Refining a minibinder against an antibiotic biosynthesis monooxygenase

A tyrosine on one of the target's helices sits at the middle of this binding site, with a phenylalanine on one side and acidic residues on the other. The target is an antibiotic biosynthesis monooxygenase from Hyphomonadaceae, possibly one domain of the full protein, and the binder is a 68-residue helical miniprotein. All structures and binding changes described here are predictions of a computational model, not observations.

Target sequence: MSPFYLFAEISPKPEHFEEARDAVMSIVQQTRDEPGCERFDLFENEAEHRLYLFEEWRDQADLDAHYEKPYTAEVFSKYENWLLRAPAVSKMQKRA

Starting binder: SSEEELEEAVANNPFFRQMVRVFQRKAERVAEAEKSGGKGSKPKEREERKKLAIYSRILLRFIRLLQQ

Predicted structure:
């Protein structure tokens, strides 16, 4: 199995930035406790109202399981009305 | 057309590809639950249908964001 790296950019509406941050913050530890979650790091640029996630998953099945978790679905449900656009996700290979 | 543009955006968007993959997996689980032991409202089958319905609603709402 190969490591599976993701970079996600989340673009909340300015008036919902703190709520969007708090929602993903509320699931960070649960996500890190999932089998196959090797990295789940949240970053912010408060001035630009951007949130970023750098993730590492053991394989695709573990990422699928994460998206199926009720707490993940709850965040997505909240985000429907809070985001300027859908999350932008990039699948990446580690080069160094 | 706007429909063709939407289809390309979904196909080229890793987030939506991941959500569609999960939707398909949930639909498969519902189909399997329906096959096991016969038809009816088994607790497992009902639970899987609820999960599928919730996920479908979420997916559709995010698709609306692409159309904006």
């Amino acid at each position: 199995m190969s490591p599976f790296y993701l970079f996600a950019e989340i673009s909340p509406k300015p008036e919902h930035f703190e709520e969007a941050r708090d929602a993903v913050m509320s699931i960070v530890q649960q996500t890190r406790d999932e089998p196959g979650c090797e990295r789940f790091d949240l970053f912010e640029n408060e001035a630009e109202h951007r949130l970023y996630l750098f993730e590492e998953w053991r394989d695709q099945a573990d990422l699928d399981a994460h998206y199926e978790k009720p707490y993940t679905a709850e965040v997505f449900s909240k985000y429907e009305n809070w985001l300027l656009r859908a999350p932008a996700v990039s699948k990446m290979q580690k080069r160094a | 057309s706007s429909e063709e543009e939407l289809e390309e955006a979904v196909a080229n968007n890793p987030f939506f590809r991941q959500m569609v993959r999960v939707f398909q997996r949930k639909a498969e689980r519902v189909a399997e639950a329906e096959k096991s032991g016969g038809k009816g409202s088994k607790p497992k089958e009902r639970e899987e249908r609820k999960k599928l319905a919730i996920y479908s609603r979420i997916l559709l709402r995010f698709i609306r964001l692409l159309q904006q």

That tyrosine is the target's Tyr67, and the phenylalanine is Phe76. From its second helix, the binder lays Phe15 and Met19 against both, while its Arg21 and Arg29 pair with the target's Asp64 and Glu68. The third helix covers the target's Phe76, Glu80 and Pro87. Each design is made from the best one so far, the incumbent, and compared with it. Mutations always refer to the binder.

The first design, Q18F, scores about level with the starting binder. Gln18, in the second helix, hydrogen-bonds to the target's Gln60 and Asp64 and rests on Leu63 and Tyr67. Phenylalanine gives up the hydrogen bonds but keeps the packing and reaches the target's Leu6. Polar and nonpolar contacts seem to trade evenly here, and the mutation is not kept.

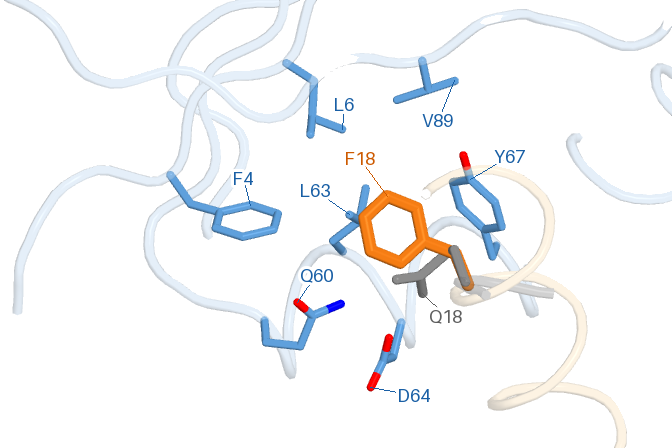
Q18F beside the target's Leu6, Gln60, Leu63, Asp64 and Tyr67, with the old side chain gray, the new one orange and target residues blue. Throughout, dashed lines are the polar contacts of just the one model drawn; a bond that most other predictions lack is treated as absent in the text.

R25D is neither favored nor disfavored by the calculation. Arg25, further along the same helix, only grazes the target's Glu68. Aspartate puts a negative charge near that glutamate, but any repulsion appears small, perhaps because the position lies at the edge of the interface. The incumbent stays.

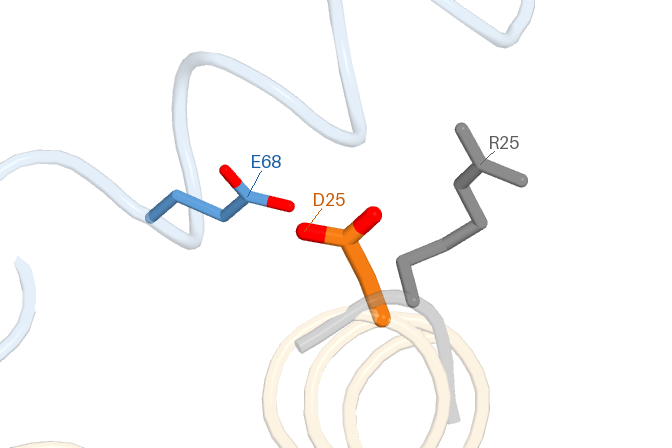
R25D near the target's Glu68.

P14E scores far above the starting binder. Pro14, at the beginning of the second helix, lies against Val89 in a target strand. Glutamate keeps that contact, reaches the target's Lys91 and forms a backbone-to-backbone hydrogen bond with Val89. The neighboring binder residue, Asn13, also gains hydrogen bonds to the backbone of Pro87 and Val89. Proline has no amide hydrogen to donate, so replacing it probably lets this stretch fasten onto the strand. This design becomes the incumbent.

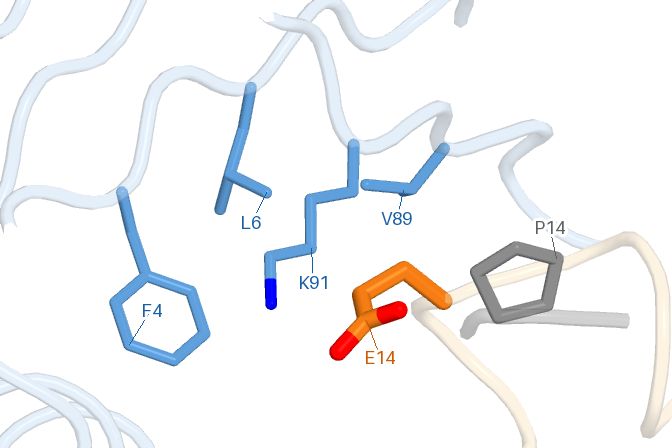
P14E with the target's Phe4, Leu6, Val89 and Lys91.

With R57G, the design scores about the same as the incumbent. Arg57, in the third helix, hydrogen-bonds to the target's Ser77 and forms a salt bridge with Glu80, whereas glycine makes no lasting contact. Salt bridges often contribute little when water can solvate both partners, which may be the case here. Arginine is retained.

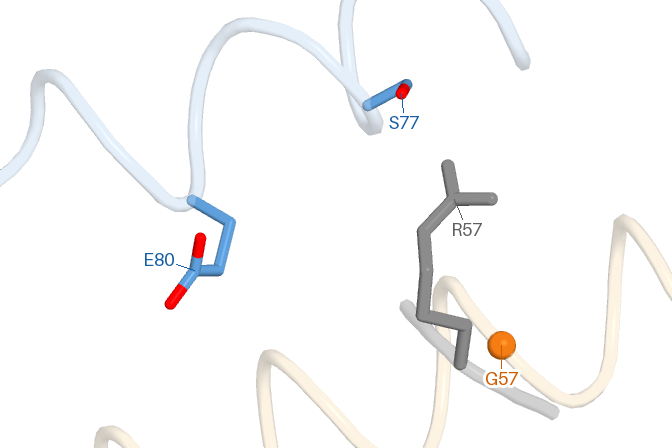
R57G opposite the target's Ser77 and Glu80.

The calculation favors R25K/I54L/R61N over the incumbent. Lys25 preserves the salt bridge that Arg25 now makes with the target's Glu68 and also packs against that residue. In the third helix, Leu54 brushes the target's Ala73 and Ser77, where isoleucine had no stable contact. Asn61 packs on the target's Glu80, as arginine did, and adds a hydrogen bond. This comparison cannot divide the credit, and all three mutations are carried forward.

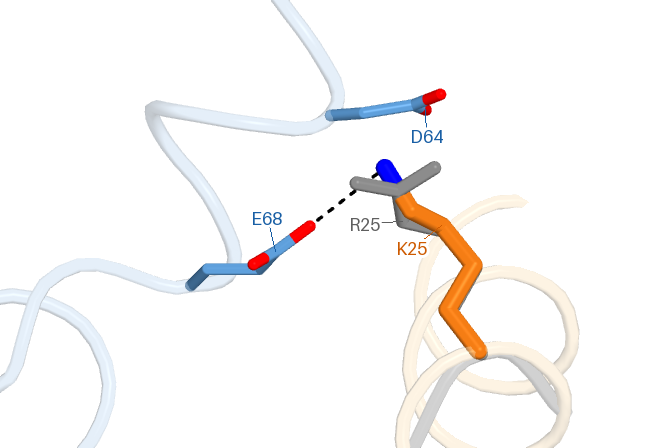
R25K near the target's Asp64 and Glu68.

N13Q/R57F/I58L scores far below the new incumbent. In the loop before the second helix, Gln13 loses asparagine's hold on the target's Pro87 and Val89, and the backbone bond from the binder's Glu14 goes too. Phe57 gives up arginine's polar contacts, while Leu58 sits on the target's Phe76 and Ser77 much as isoleucine did. Release of the strand is a plausible cause, though no mutation is isolated.

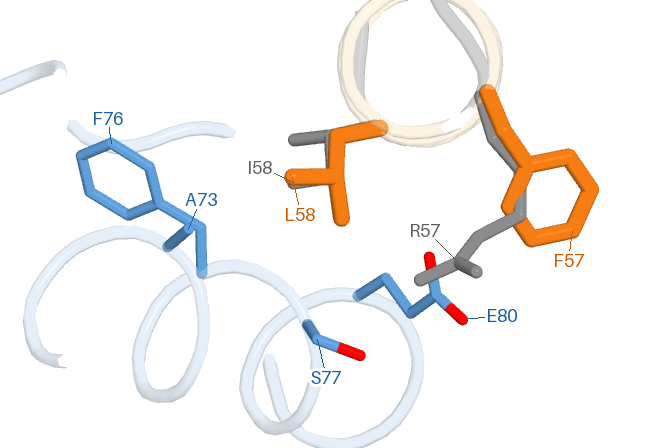
I58L and R57F facing the target's Ala73, Phe76, Ser77 and Glu80.

Q24T leaves the design on a par with the incumbent. Neither glutamine nor threonine at this second-helix position keeps contact with the target. A few contacts elsewhere drop out without evident cost, and the mutation is set aside.

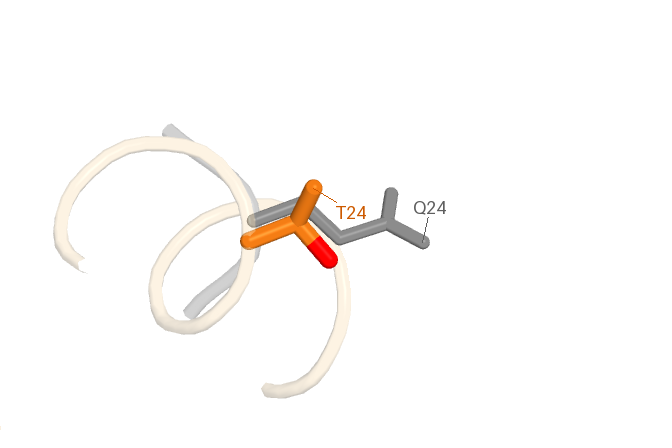
Q24T, with no target residue close enough to be drawn.

Y55E is strongly disfavored by the calculation. Tyr55, in the third helix, packs against the target's Tyr67 and Ala73 and hydrogen-bonds to the backbone of Tyr67 and Glu68. Glutamate manages only a light touch on Ala73, and the binder's Phe15 also loses Tyr67. The position appears to suit a ring that covers nonpolar surface and carries a hydrogen-bond donor at its tip. A carboxylate offers neither.

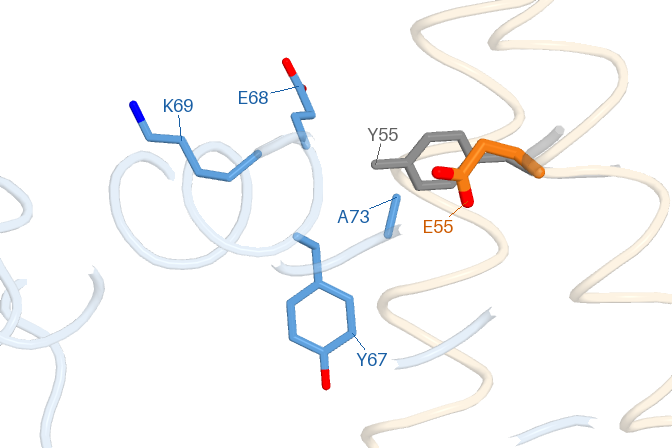
Y55E beside the target's Tyr67, Glu68, Lys69 and Ala73.

The design M19H/R21L/L54W scores well below the incumbent, by a large margin. Beforehand, Met19 lies on the target's Tyr67 and Phe76, Arg21 pairs with Asp64, and Leu54 skims Ala73 and Ser77. Afterwards the model cannot place the binder with confidence, so there are no new contacts to read. A more polar residue at the center, a lost charge and added bulk could each be responsible.

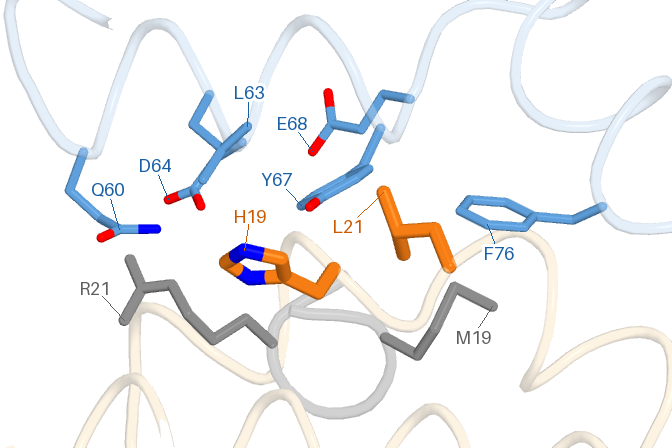
M19H and R21L with the target's Gln60, Asp64, Tyr67 and Phe76.

N13L scores below the incumbent. Leucine is close to asparagine in size but has no amide to bond with the backbone of the target's Pro87 and Val89, and it makes no lasting contact. The binder's Glu14 loses its backbone bond as well, and although Ala11 takes up a bond to Val89, this does not appear to compensate. Together with the Gln13 design, the result suggests that both the amide and its short reach matter.

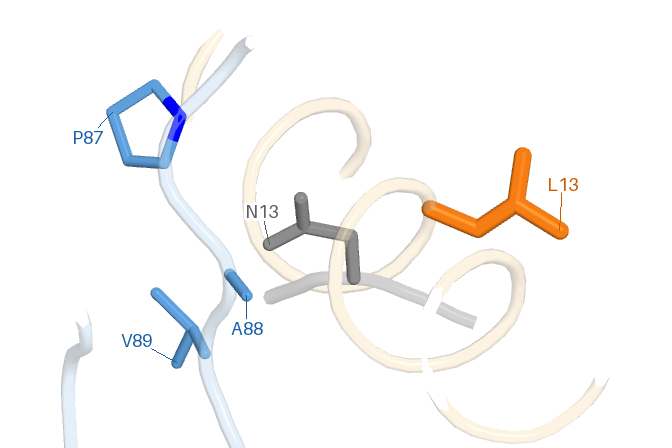
N13L next to the target's Pro87, Ala88 and Val89.

The calculation heavily disfavors N13F/F15I/Q18K. The mutations remove Asn13's bonds to the target backbone, the Phe15 ring that spans the target's Tyr67, Phe76, Pro87 and Val89, and the Gln18 amide that bonds to Gln60. No reliable binding mode emerges. Losing asparagine is already known to score poorly, but the share of the other changes is unknown.

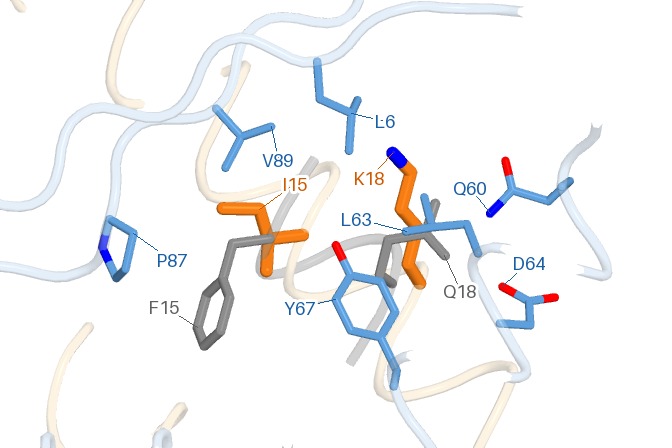
F15I and Q18K among the target's Gln60, Leu63, Tyr67, Pro87 and Val89.

M19R, on its own, scores far below the incumbent. Methionine's flexible, nonpolar side chain fits against the target's Tyr67 and Phe76, and with arginine the binder's placement becomes uncertain. A likely reason is the cost of burying a charge in this aromatic patch. A preference for nonpolar side chains would also fit the earlier design containing His19.

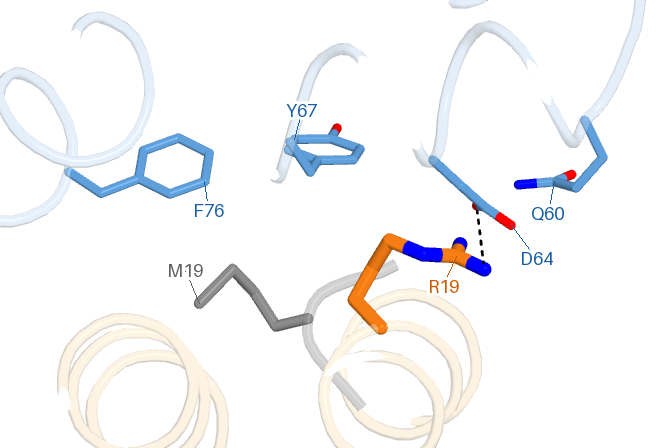
M19R with the target's Gln60, Asp64, Tyr67 and Phe76.

E3I/E14P/R57G is also sharply disfavored by the calculation. Position 3, in the first helix, stays clear of the target, and Gly57 again gives up arginine's polar contacts, a loss tolerated earlier. Pro14 still touches the target's Val89, but the backbone bond disappears, along with the hydrogen bonds from the binder's Asn13. This mirrors P14E, making the return of proline the likeliest cause.

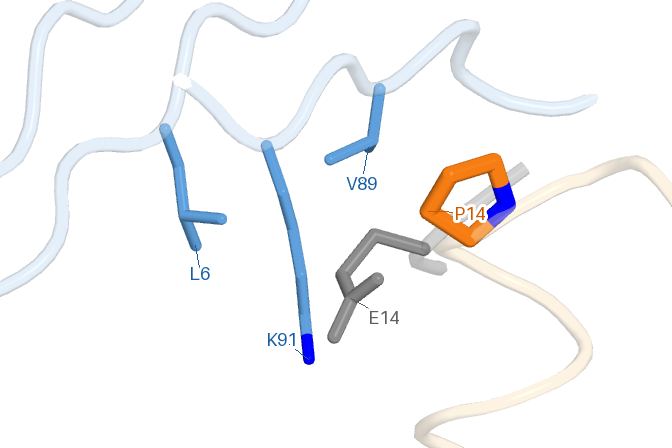
E14P beside the target's Leu6, Val89 and Lys91.

For L65R, the calculation shows no real preference. Leu65, near the end of the third helix, rests on the target's Arg85. Arginine instead hydrogen-bonds to the backbone of Glu80 and Leu83, but it comes near the target's positively charged Lys13, and the binder's Asn61 loses its bond to Glu80. Gains and losses may cancel, and leucine stays.

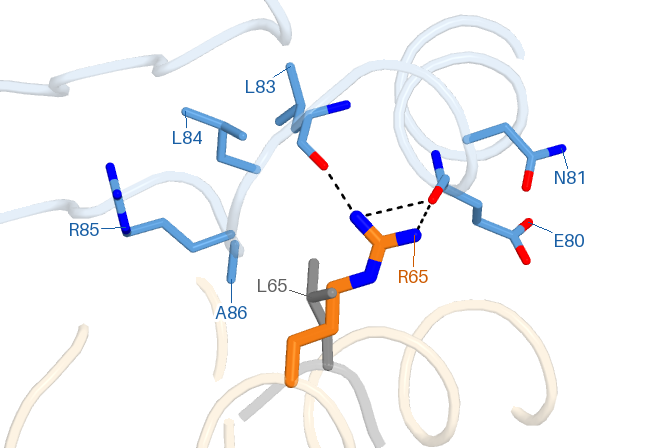
L65R near the target's Glu80, Leu83, Leu84 and Arg85.

K25R scores roughly level with the incumbent. Either side chain forms a salt bridge with the target's Glu68, though arginine lacks lysine's packing. Because this reverses one part of R25K/I54L/R61N without clear cost, that earlier gain probably came from position 54, position 61 or both. Lysine is kept.

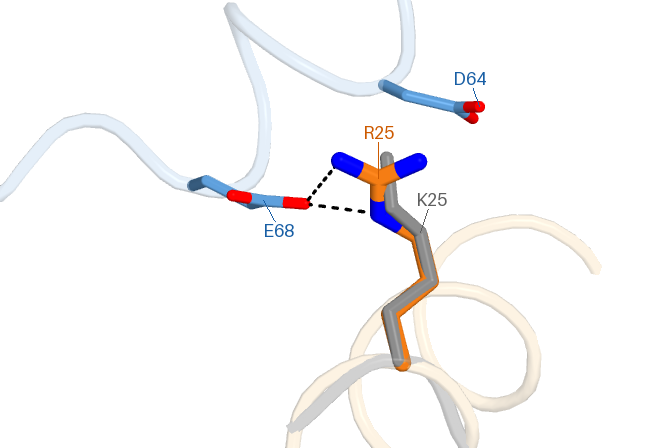
K25R near the target's Asp64 and Glu68.

E14I/V22L/N61L scores far below the incumbent. The original residues hold separate parts of the target: Glu14 meets Val89, Val22 packs on Tyr67 and Glu68, and Asn61 bonds to Glu80. The model finds no dependable arrangement for the mutant, so contacts cannot explain the drop. Isoleucine does have a backbone amide hydrogen, so that feature alone does not rescue this combination.

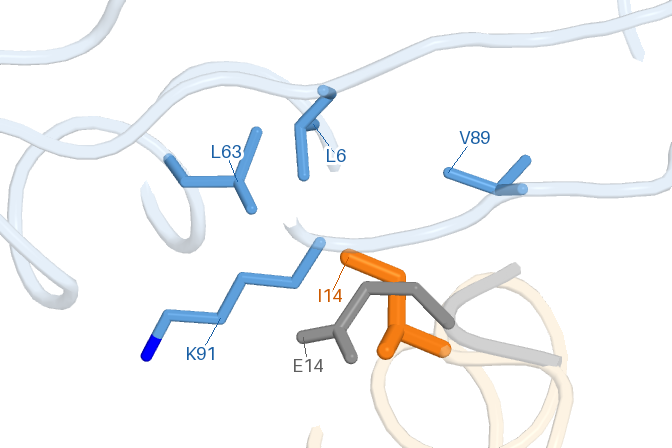
E14I with the target's Leu6, Leu63, Val89 and Lys91.

R17K makes no appreciable difference in the calculation. The swap preserves a positive charge on the second helix, and neither side chain has a persistent target contact in this comparison. The incumbent is unchanged.

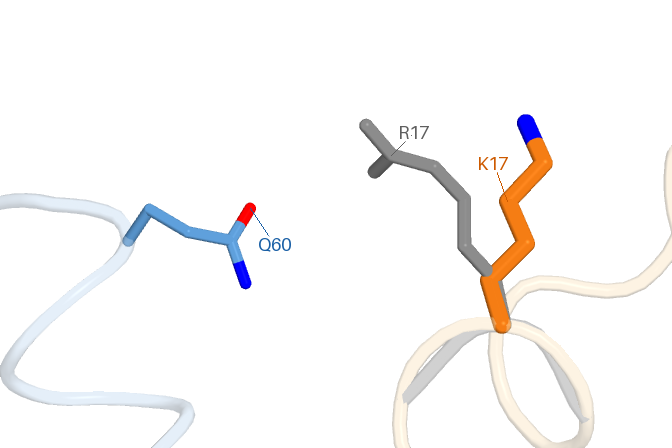
R17K near the target's Gln60.

The calculation strongly disfavors L54V/R57V/N61F, a set of third-helix mutations. Val54 no longer reaches the target's Ala73 and Ser77, Val57 loses Ser77 and Glu80, and Phe61 lies against Glu80 without asparagine's hydrogen bond. The acidic glutamate thus loses its polar partners at both 57 and 61, and valine is also a poor helix former. Either effect could contribute.

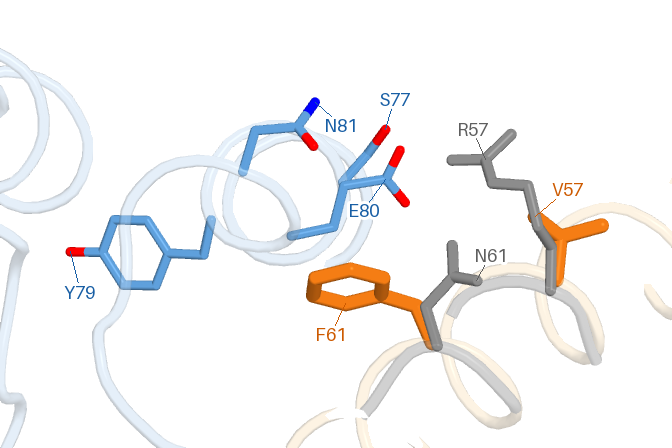
N61F and R57V facing the target's Ser77, Tyr79, Glu80 and Asn81.

K26I scores above the incumbent. Lys26, in the second helix, forms a salt bridge with the target's Glu68, whereas isoleucine packs against it. The binder's Lys25 also lets go of Glu68, while Lys51 from the third helix takes up a salt bridge, and Glu48 comes close despite its like charge. Glu68 may be better served by this mix of nonpolar cover and a different lysine partner. The mutation is kept.

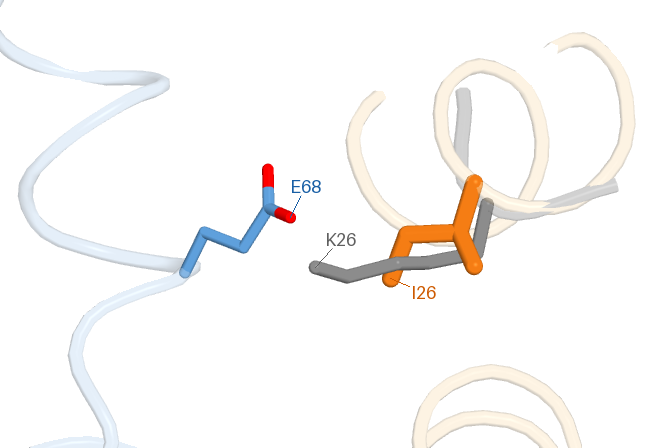
K26I against the target's Glu68.

The resulting design is the best overall. It carries P14E, R25K, K26I, I54L and R61N, scores far above the starting binder and has a confidently predicted interface.

Final binder: SSEEELEEAVANNEFFRQMVRVFQKIAERVAEAEKSGGKGSKPKEREERKKLALYSRILLNFIRLLQQ

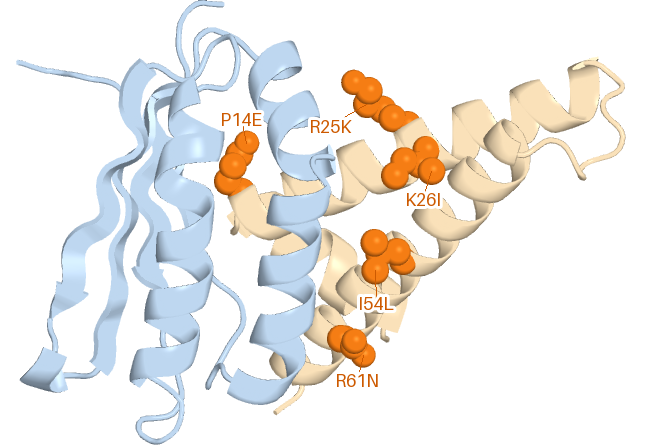
The final complex, with the target pale blue, the binder pale orange and side chains that differ from the start shown as orange spheres.

Against this target, the predictions favor a binder that grips the backbone around Pro87 and Val89. That calls for a short amide at binder position 13, as asparagine provides, and a residue at 14 that can bond through its own backbone, with glutamate the supported choice. They disfavor proline at 14 and leucine at 13.

Over the target's Tyr67 and Phe76, the predictions favor nonpolar cover. The binder's Met19 and Tyr55 have the clearest support, since a charged replacement at either is strongly disfavored. Phe15, Val22, Ile58 and Phe62 complete the modelled packing, though none was changed alone.

At the acidic rim, the predictions favor isoleucine over lysine at binder position 26, with Arg29 and Lys51 pairing with the target's Glu68. Toward Ser77 and Glu80, they favor the combination containing Leu54 and Asn61, and disfavor the combinations that put a hydrophobic residue at 61. Positions 17, 18, 24, 25, 57 and 65 tolerate the single mutations tried. Overall, predicted binding seems to depend more on the backbone grip and the aromatic center than on any one salt bridge.